The target is a VOC domain-containing protein, or possibly one domain of it: MADRDIVVWAEIPVTDLEKSVAFYSKVFGYEMEINNEGPNPMADLGGMQNKSGAHLYPGKPAPDSGNTVHLALPDSLEDGIARCKNAGGEVVSPPIPLPTGRFVYARDIDGNSIGLFEASA

The starting binder is a nanobody, numbered sequentially along its chain: QVQLQESGGGLVQAGGSLRLSCAASGFTSSIILMGWYRQAPGKEREFVAAIFSSGSIYYADSVKGRFTISRDNAKNTVYLQMNSLKPEDTAVYYCAAITERGGRVTSYWGQGTQVTVSS

Here is the predicted structure of the unmutated complex.
Amino acid sequence: MADRDIVVWAEIPVTDLEKSVAFYSKVFGYEMEINNEGPNPMADLGGMQNKSGAHLYPGKPAPDSGNTVHLALPDSLEDGIARCKNAGGEVVSPPIPLPTGRFVYARDIDGNSIGLFEASA
Amino acid sequence: QVQLQESGGGLVQAGGSLRLSCAASGFTSSIILMGWYRQAPGKEREFVAAIFSSGSIYYADSVKGRFTISRDNAKNTVYLQMNSLKPEDTAVYYCAAITERGGRVTSYWGQGTQVTVSS
């Protein structure tokens, strides 16, 4: 049987691409650049080397609807929570365990639903 | 009005058992998880056990094999059977429900019930 990724990438609408790049870089430690080469500007979160990615694009966020994108933290869940709050995001759940790690539900600066995920070692 | 009502706490000797209950009422959003968190004096609230709407169950490593979470959907109630209690289990135990509606996630908490395990 073939083992394949079901979600190949995610797109996150933001109102101010530069501000959101700052938010995601601060919270998750991603190295991000705004790419203006296509028909619309965008910013990749994890880059192509990770094989799973997301990018930010100028669009209309839907804070009361839509999907939750769970994103990898570079360090502990507690440190990620603190950075999220300090960067203007909102943490909306307690830590929730999974077999693969721990996470919280949060909101970015536009109210998009995101997860802060700490993978188990 | 959304309510989570805990009961079943108390004082017990080490090695003893207690059964906590959490009755949920007034929920109009989909509950994705119900579970138990605990907070000892001077410490942050920590995860104990949860049951997801899917039926998946998770425990903190410190309670595996001693605590059992279960759910009675007819009564909208979750239970925590706590066996082989240790003084380290002393804490206020909080019932939690996490709901989702249209991408909005909300956490609800009960008032807490004290569990004290004497040595």

Every structure and every effect on binding described here is computed rather than measured.

## Candidate 1: I98A and S107L

Are I98A and S107L together likely to hurt the interaction? Yes, predicted binding falls far below that of the reference, the best design so far, which for now is the starting nanobody.

In the reference, Ile98 in the binder's CDR3 loop rests against the target's Pro94 and Ile96, while binder Ser107 hydrogen-bonds to the backbone of target Val92. Alanine offers much less nonpolar surface, and leucine has no hydroxyl. Either loss could matter, but the candidate cannot be placed reliably on the target, so its contacts are unknown.

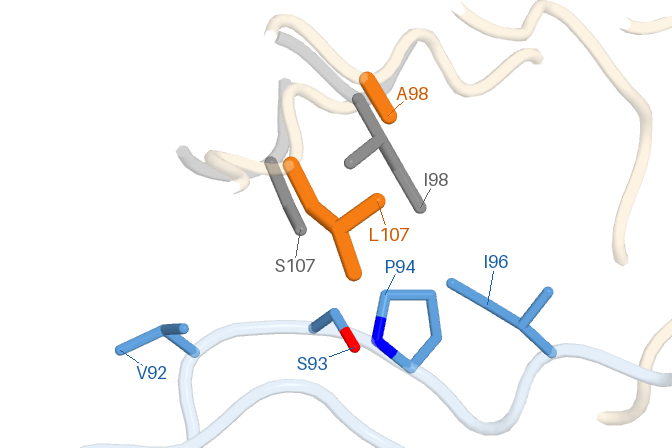
I98A and S107L are overlaid on the reference pose, with old side chains in gray, new ones in orange, and target Val92, Ser93, Pro94 and Ile96 in blue. These views use one predicted model apiece and draw its polar contacts as dashes; the text follows the consensus of the predictions, so the two can differ.

## Candidate 2: L33I and F52Y

After L33I and F52Y, does the nanobody bind more or less avidly? Less avidly, according to the prediction, so neither mutation is kept.

The binder's Phe52, in CDR2, lies against target Ile96, which its Leu33, in CDR1, only grazes. No dependable pose emerges for the candidate. Tyrosine may bring a polar hydroxyl into an oily contact, though the altered branching at position 33 could also contribute.

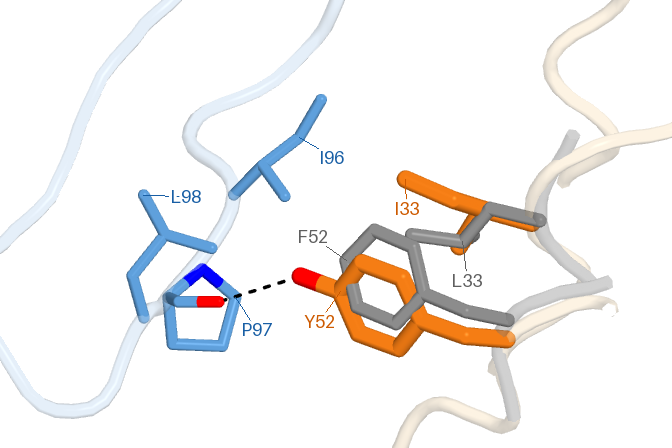
L33I and F52Y appear beside target Ile96, Pro97 and Leu98.

## Candidate 3: R104T and V105I

Rank R104T with V105I against the reference: which binds more strongly? The reference is predicted to, and it stays.

In CDR3, binder Arg104 forms a salt bridge with target Asp64, despite lying near the target's positive Arg107. Binder Val105 sits against target Val92 and Tyr105. Threonine gives up the charge pairing, and isoleucine may crowd a spot that suits valine, but with the new placement uncertain, both ideas are inferences.

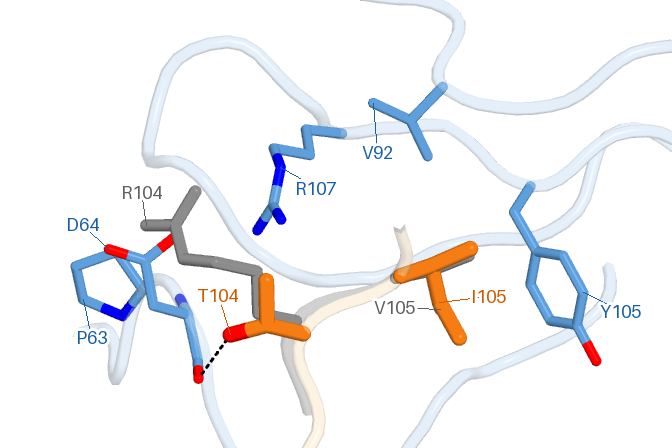
R104T and V105I are shown with target Asp64, Val92, Tyr105 and Arg107.

## Candidate 4: I98V

Does the I98V candidate hold on to the target more tightly? Seemingly not; its modelled grip stays similar, and the reference keeps Ile98.

The smaller valine preserves the contacts with target Pro94 and Ile96 and also meets Ser93. Elsewhere, binder Leu33 settles against target Ile96, while binder Gly102 loses its backbone hydrogen bond with target Ser65. Position 98 appears to accept either of these branched, nonpolar side chains.

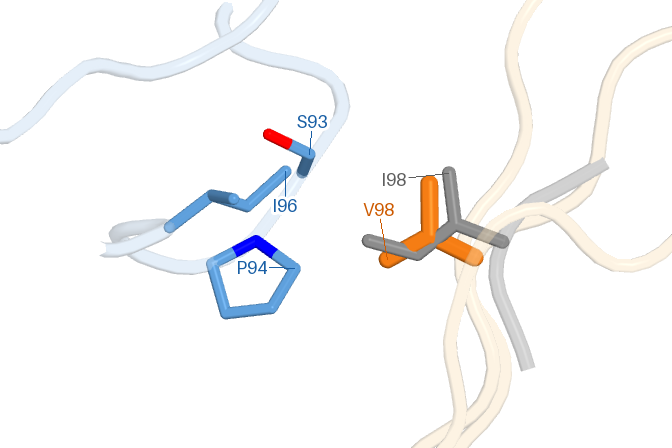
I98V is drawn next to target Ser93, Pro94 and Ile96.

## Candidate 5: R104Y and S107Y

If the binder carried R104Y and S107Y, would its binding get stronger? No, it is expected to weaken greatly, and the pair is set aside.

Tyrosine at binder position 104 cannot reproduce arginine's salt bridge with target Asp64. At position 107 it retains a hydroxyl, but probably holds it too far out to replace serine's bond to the target's Val92 backbone. There is no trustworthy pose to confirm either explanation.

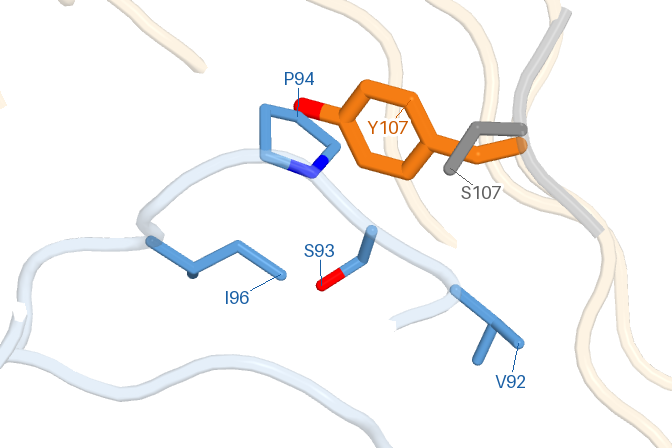
S107Y is superimposed on the reference pose near target Val92, Ser93, Pro94 and Ile96.

## Candidate 6: V105W and T106F

Would V105W with T106F be likely to harm the interaction? Yes, the computed harm is large, so the reference stands.

Binder Val105 nestles against target Val92 and Tyr105, and its neighbour Thr106 just brushes that same valine. Two large aromatic rings may be more than this stretch of CDR3 can fit against the target's strands. The candidate's position is unresolved, and neither mutation can be blamed alone.

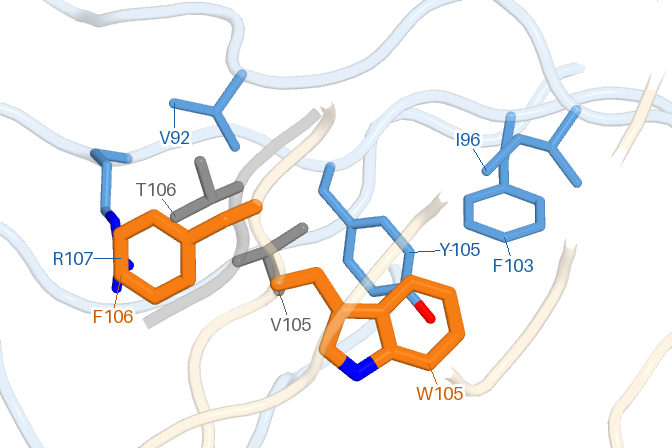
V105W and T106F are laid over the reference pose among target Val92, Ile96, Phe103, Tyr105 and Arg107.

## Candidate 7: I98F and G102K

With I98F and G102K in place, is binding more or less avid? The prediction is less avid, and both mutations are dropped.

Phenylalanine puts a broad, rigid ring where binder Ile98 meets target Pro94 and Ile96. Lysine replaces binder Gly102, whose backbone bonds with target Ser65 and may need glycine's flexibility to do so. Crowding and loop strain are both plausible, though no reliable structure distinguishes them.

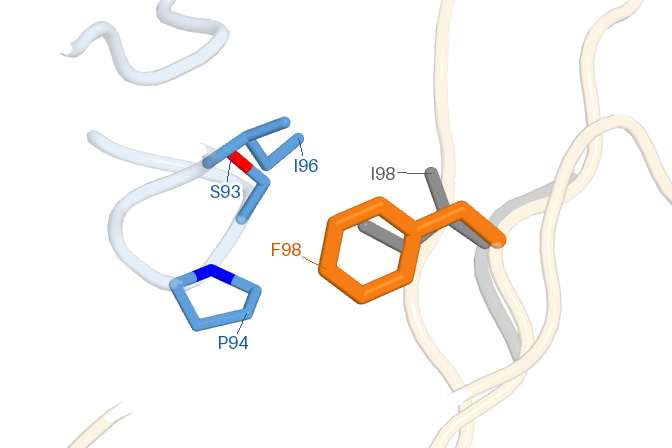
I98F is overlaid on the reference pose beside target Ser93, Pro94 and Ile96.

## Candidate 8: Y58D and V105I

Which binds more strongly, the reference or the candidate with Y58D and V105I? The reference does, by a wide predicted margin, and it remains in place.

The binder's Tyr58, in CDR2, leans on target Leu98 and Pro99, a nonpolar surface ill suited to a short, charged aspartate. The candidate has no well-defined pose. V105I has now appeared in two weaker candidates, but never alone, so its own effect beside target Val92 and Tyr105 is unknown.

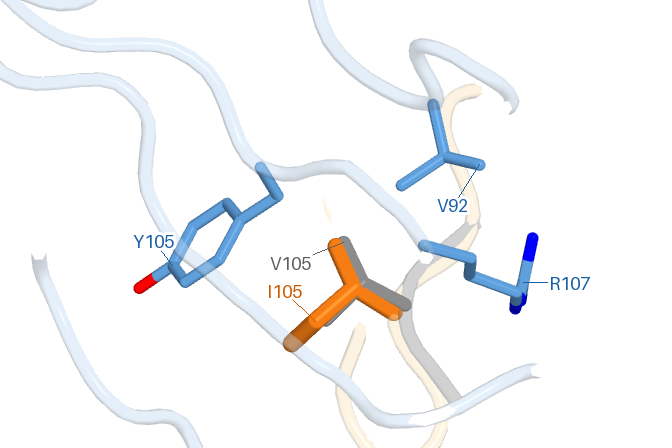
V105I is shown with target Val92, Tyr105 and Arg107.

## Candidate 9: F52W and Y58M

Does the candidate with F52W and Y58M grip the target more tightly? The prediction says yes, and it becomes the reference.

Where binder Phe52 meets only target Ile96, the larger Trp52 spreads across Ile96, Leu98 and Phe103. Binder Met58 keeps tyrosine's contacts with target Leu98 and Pro99 and adds Pro97. A wider ring and a flexible nonpolar chain seem to cover this hydrophobic patch more fully, although their contributions cannot be separated.

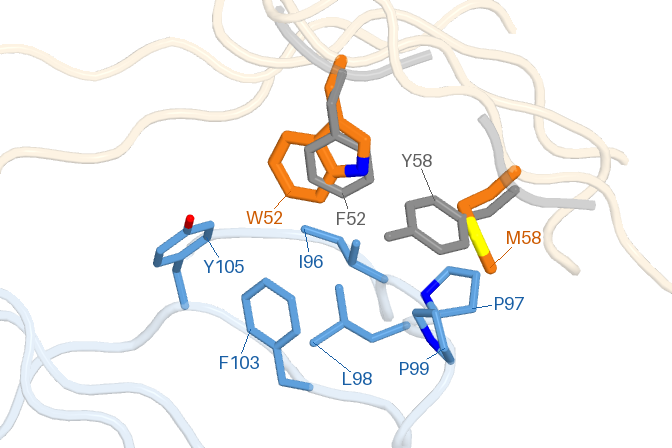
F52W and Y58M appear with target Ile96, Pro97, Leu98, Pro99 and Phe103.

## Candidate 10: S107L

If the binder carried S107L alone, would binding strengthen? No, it is predicted to weaken instead, so the mutation is not adopted.

Binder Leu107 touches target Val92, Ser93 and Pro94, but serine's hydrogen bond to the Val92 backbone is gone. That bond appears to be worth more here than added nonpolar contact. The same loss may account for part of the decline in candidate 1.

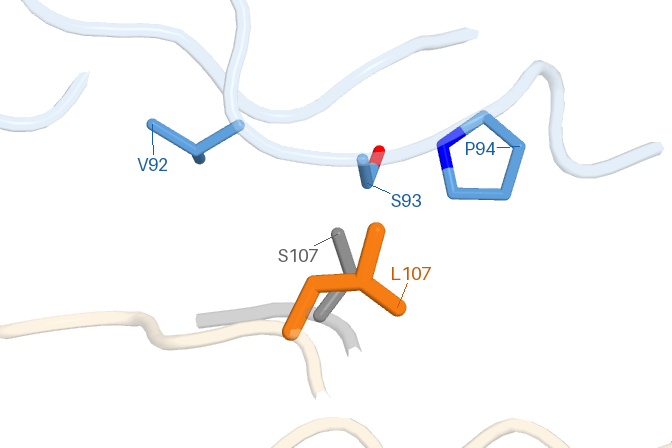
S107L is drawn beside target Val92, Ser93 and Pro94.

## Candidate 11: L33G and W52Y

Is the interaction likely to suffer from L33G and W52Y? Yes, it suffers badly in the prediction, leaving the reference unchanged.

Tyrosine is smaller than binder Trp52 and probably covers target Ile96, Leu98 and Phe103 less well. Binder Leu33 hardly reaches the target, but replacing it with glycine could loosen CDR1 or remove support from neighbouring side chains. Without a credible pose, the cause stays open.

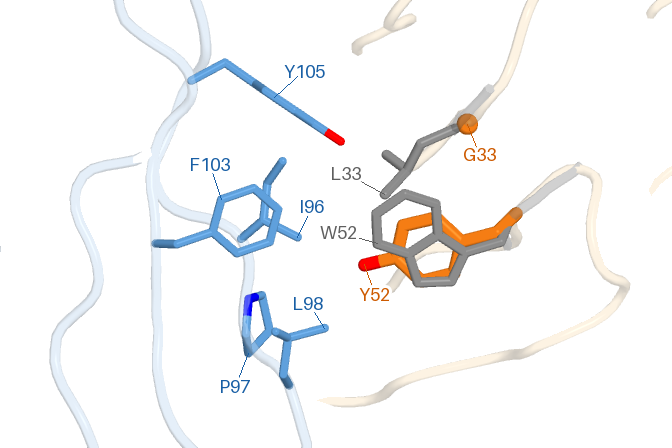
L33G and W52Y are superimposed on the reference pose near target Ile96, Leu98, Phe103 and Tyr105.

## Candidate 12: T106D and S107T

After T106D and S107T, does the nanobody bind more or less avidly? More avidly, as modelled, and both mutations pass into the new reference.

Binder Thr106 only skims target Val92, whereas Asp106 forms a salt bridge with target Arg107. Binder Thr107 keeps the hydrogen bond to the target's Val92 backbone and adds contact with Pro94. Unlike leucine, threonine supplies extra nonpolar surface without surrendering the hydroxyl. The gain may come from either mutation or both.

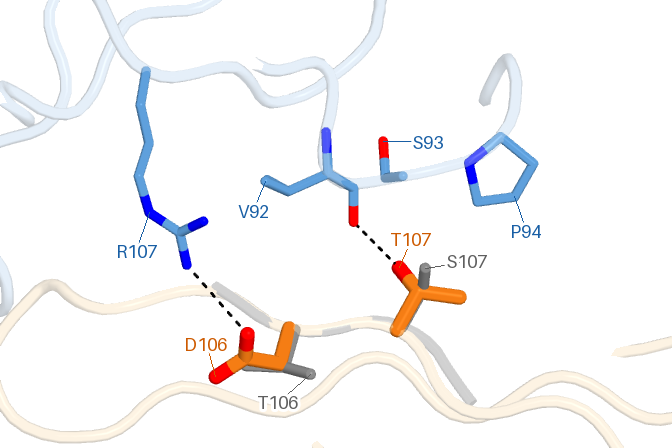
T106D and S107T are shown with target Val92, Ser93, Pro94 and Arg107.

## Candidate 13: I32T and L33D

Set I32T with L33D against the reference: which binds more strongly? The reference is computed to be far stronger, and it is retained.

In CDR1, binder Ile32 rests on the ring of target Tyr105, with binder Leu33 at the fringe of target Ile96. Threonine is smaller and more polar than isoleucine, and aspartate brings a charge toward hydrophobic surface. Shedding water from these groups could be costly, though the candidate's contacts cannot be established.

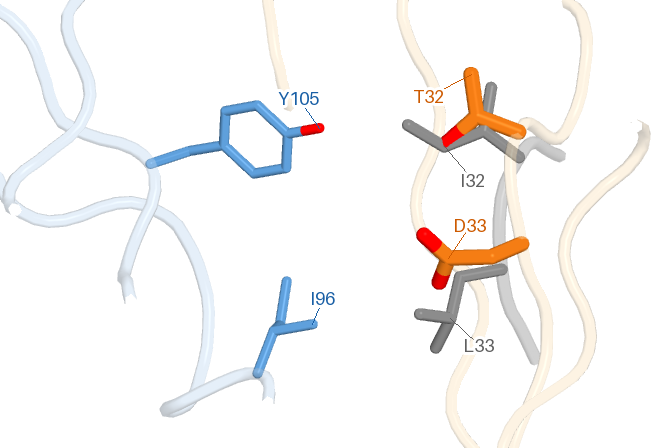
I32T and L33D appear next to target Ile96 and Tyr105.

## Candidate 14: E100K

Does the E100K candidate hold the target more tightly? Seemingly yes; its predicted grip improves, making it the reference.

Binder Glu100, in CDR3, has no consistent partner on the target. Lys100 hydrogen-bonds to target Thr68 and lies against Tyr105, roles that suit a long hydrocarbon chain with a polar tip. Binder Gly103 gains backbone hydrogen bonds with target Asp64 and Gly66, and binder Trp52 renews its contact with target Leu98.

Meanwhile, the bond between binder Gly102 and target Ser65 disappears, as does the salt bridge between binder Asp106 and target Arg107. The benefit may therefore reflect a resettling of CDR3 as well as lysine's own contacts.

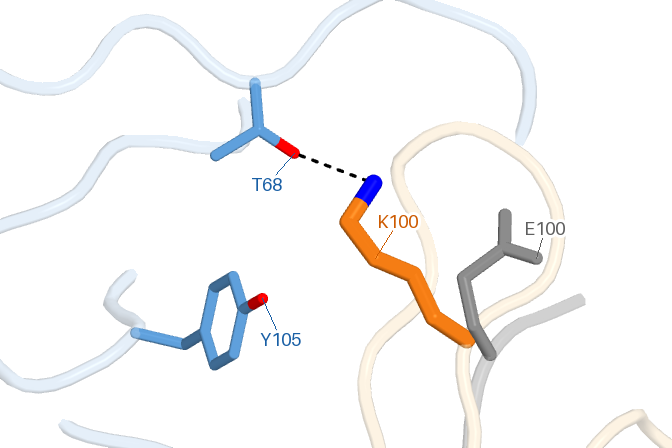
E100K is drawn with target Thr68 and Tyr105.

## Candidate 15: G102P

If the binder carried G102P, would its binding get stronger? No, it is expected to weaken sharply, so glycine stays.

Either residue at binder position 102 makes only glancing contact with the target loop from Asp64 to Gly66. The main losses lie next door: binder Gly103 gives up its backbone hydrogen bonds to target Asp64 and Ser113, and binder Arg104 its backbone bond with Asp64. Proline's ring probably prevents the loop shape that aligns them.

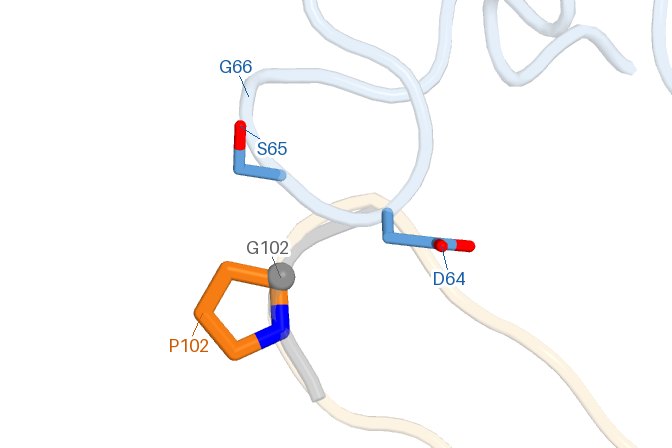
G102P is shown beside target Asp64, Ser65 and Gly66.

## Candidate 16: K100P

Is K100P likely to hurt the interaction? Yes, predicted binding drops steeply, and the reference keeps its lysine.

Binder Pro100 makes no lasting contact, forfeiting those with target Thr68 and Tyr105. Binder Gly103 also loses its bonds to target Gly66 and Ser113, which suggests a distorted CDR3. New contacts from binder Ile98 to target Tyr105 and from binder Arg104 to target Arg107 apparently fail to compensate.

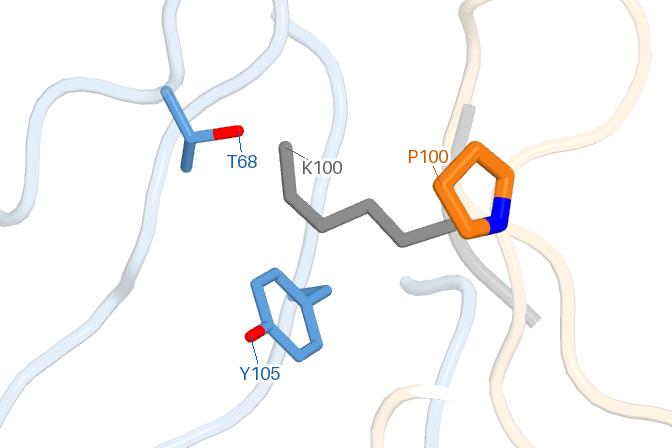
K100P appears with target Thr68 and Tyr105.

## What the predictions favor

The best design overall is candidate 14, which carries F52W, Y58M, E100K, T106D and S107T. Its interface is modelled with confidence, and its predicted binding is far better than that of the starting nanobody.

Its sequence is: QVQLQESGGGLVQAGGSLRLSCAASGFTSSIILMGWYRQAPGKEREFVAAIWSSGSIMYADSVKGRFTISRDNAKNTVYLQMNSLKPEDTAVYYCAAITKRGGRVDTYWGQGTQVTVSS

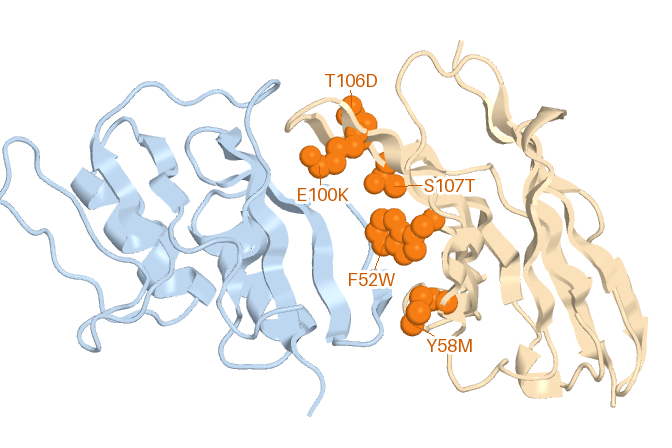
The whole complex shows the target in pale blue and the binder in pale orange, with side chains that differ from the start as orange spheres.

The predictions favor broad nonpolar coverage of the target from Pro94 to Pro99, along with its Val92, Phe103 and Tyr105. On the binder, that means a large aromatic Trp52 paired with a flexible Met58, and compact branched side chains at positions 32, 98 and 105, with isoleucine or valine serving about equally at 98. The framework's Tyr37, Phe47 and Trp109 lie against target prolines, although no candidate tests them.

Around this patch, the predictions favor specific polar partners. Binder position 107 suits a small hydroxyl-bearing residue that reaches the target's Val92 backbone. Binder Lys100 engages target Thr68 and Tyr105, and binder Arg104 pairs with target Asp64. The binder's Gly102 and Gly103 appear to let CDR3 form backbone bonds with the target loop. The case for binder Asp106 is less clear, since its salt bridge does not persist.

The predictions argue against proline at binder positions 100 and 102, and against trading the hydroxyl at 107 for leucine's bulk. More tentatively, because these mutations come in pairs, they also disfavor aspartate at 33 or 58, tyrosine at 52, alanine at 98, aromatic rings at 98, 105, 106 or 107, and the loss of Arg104.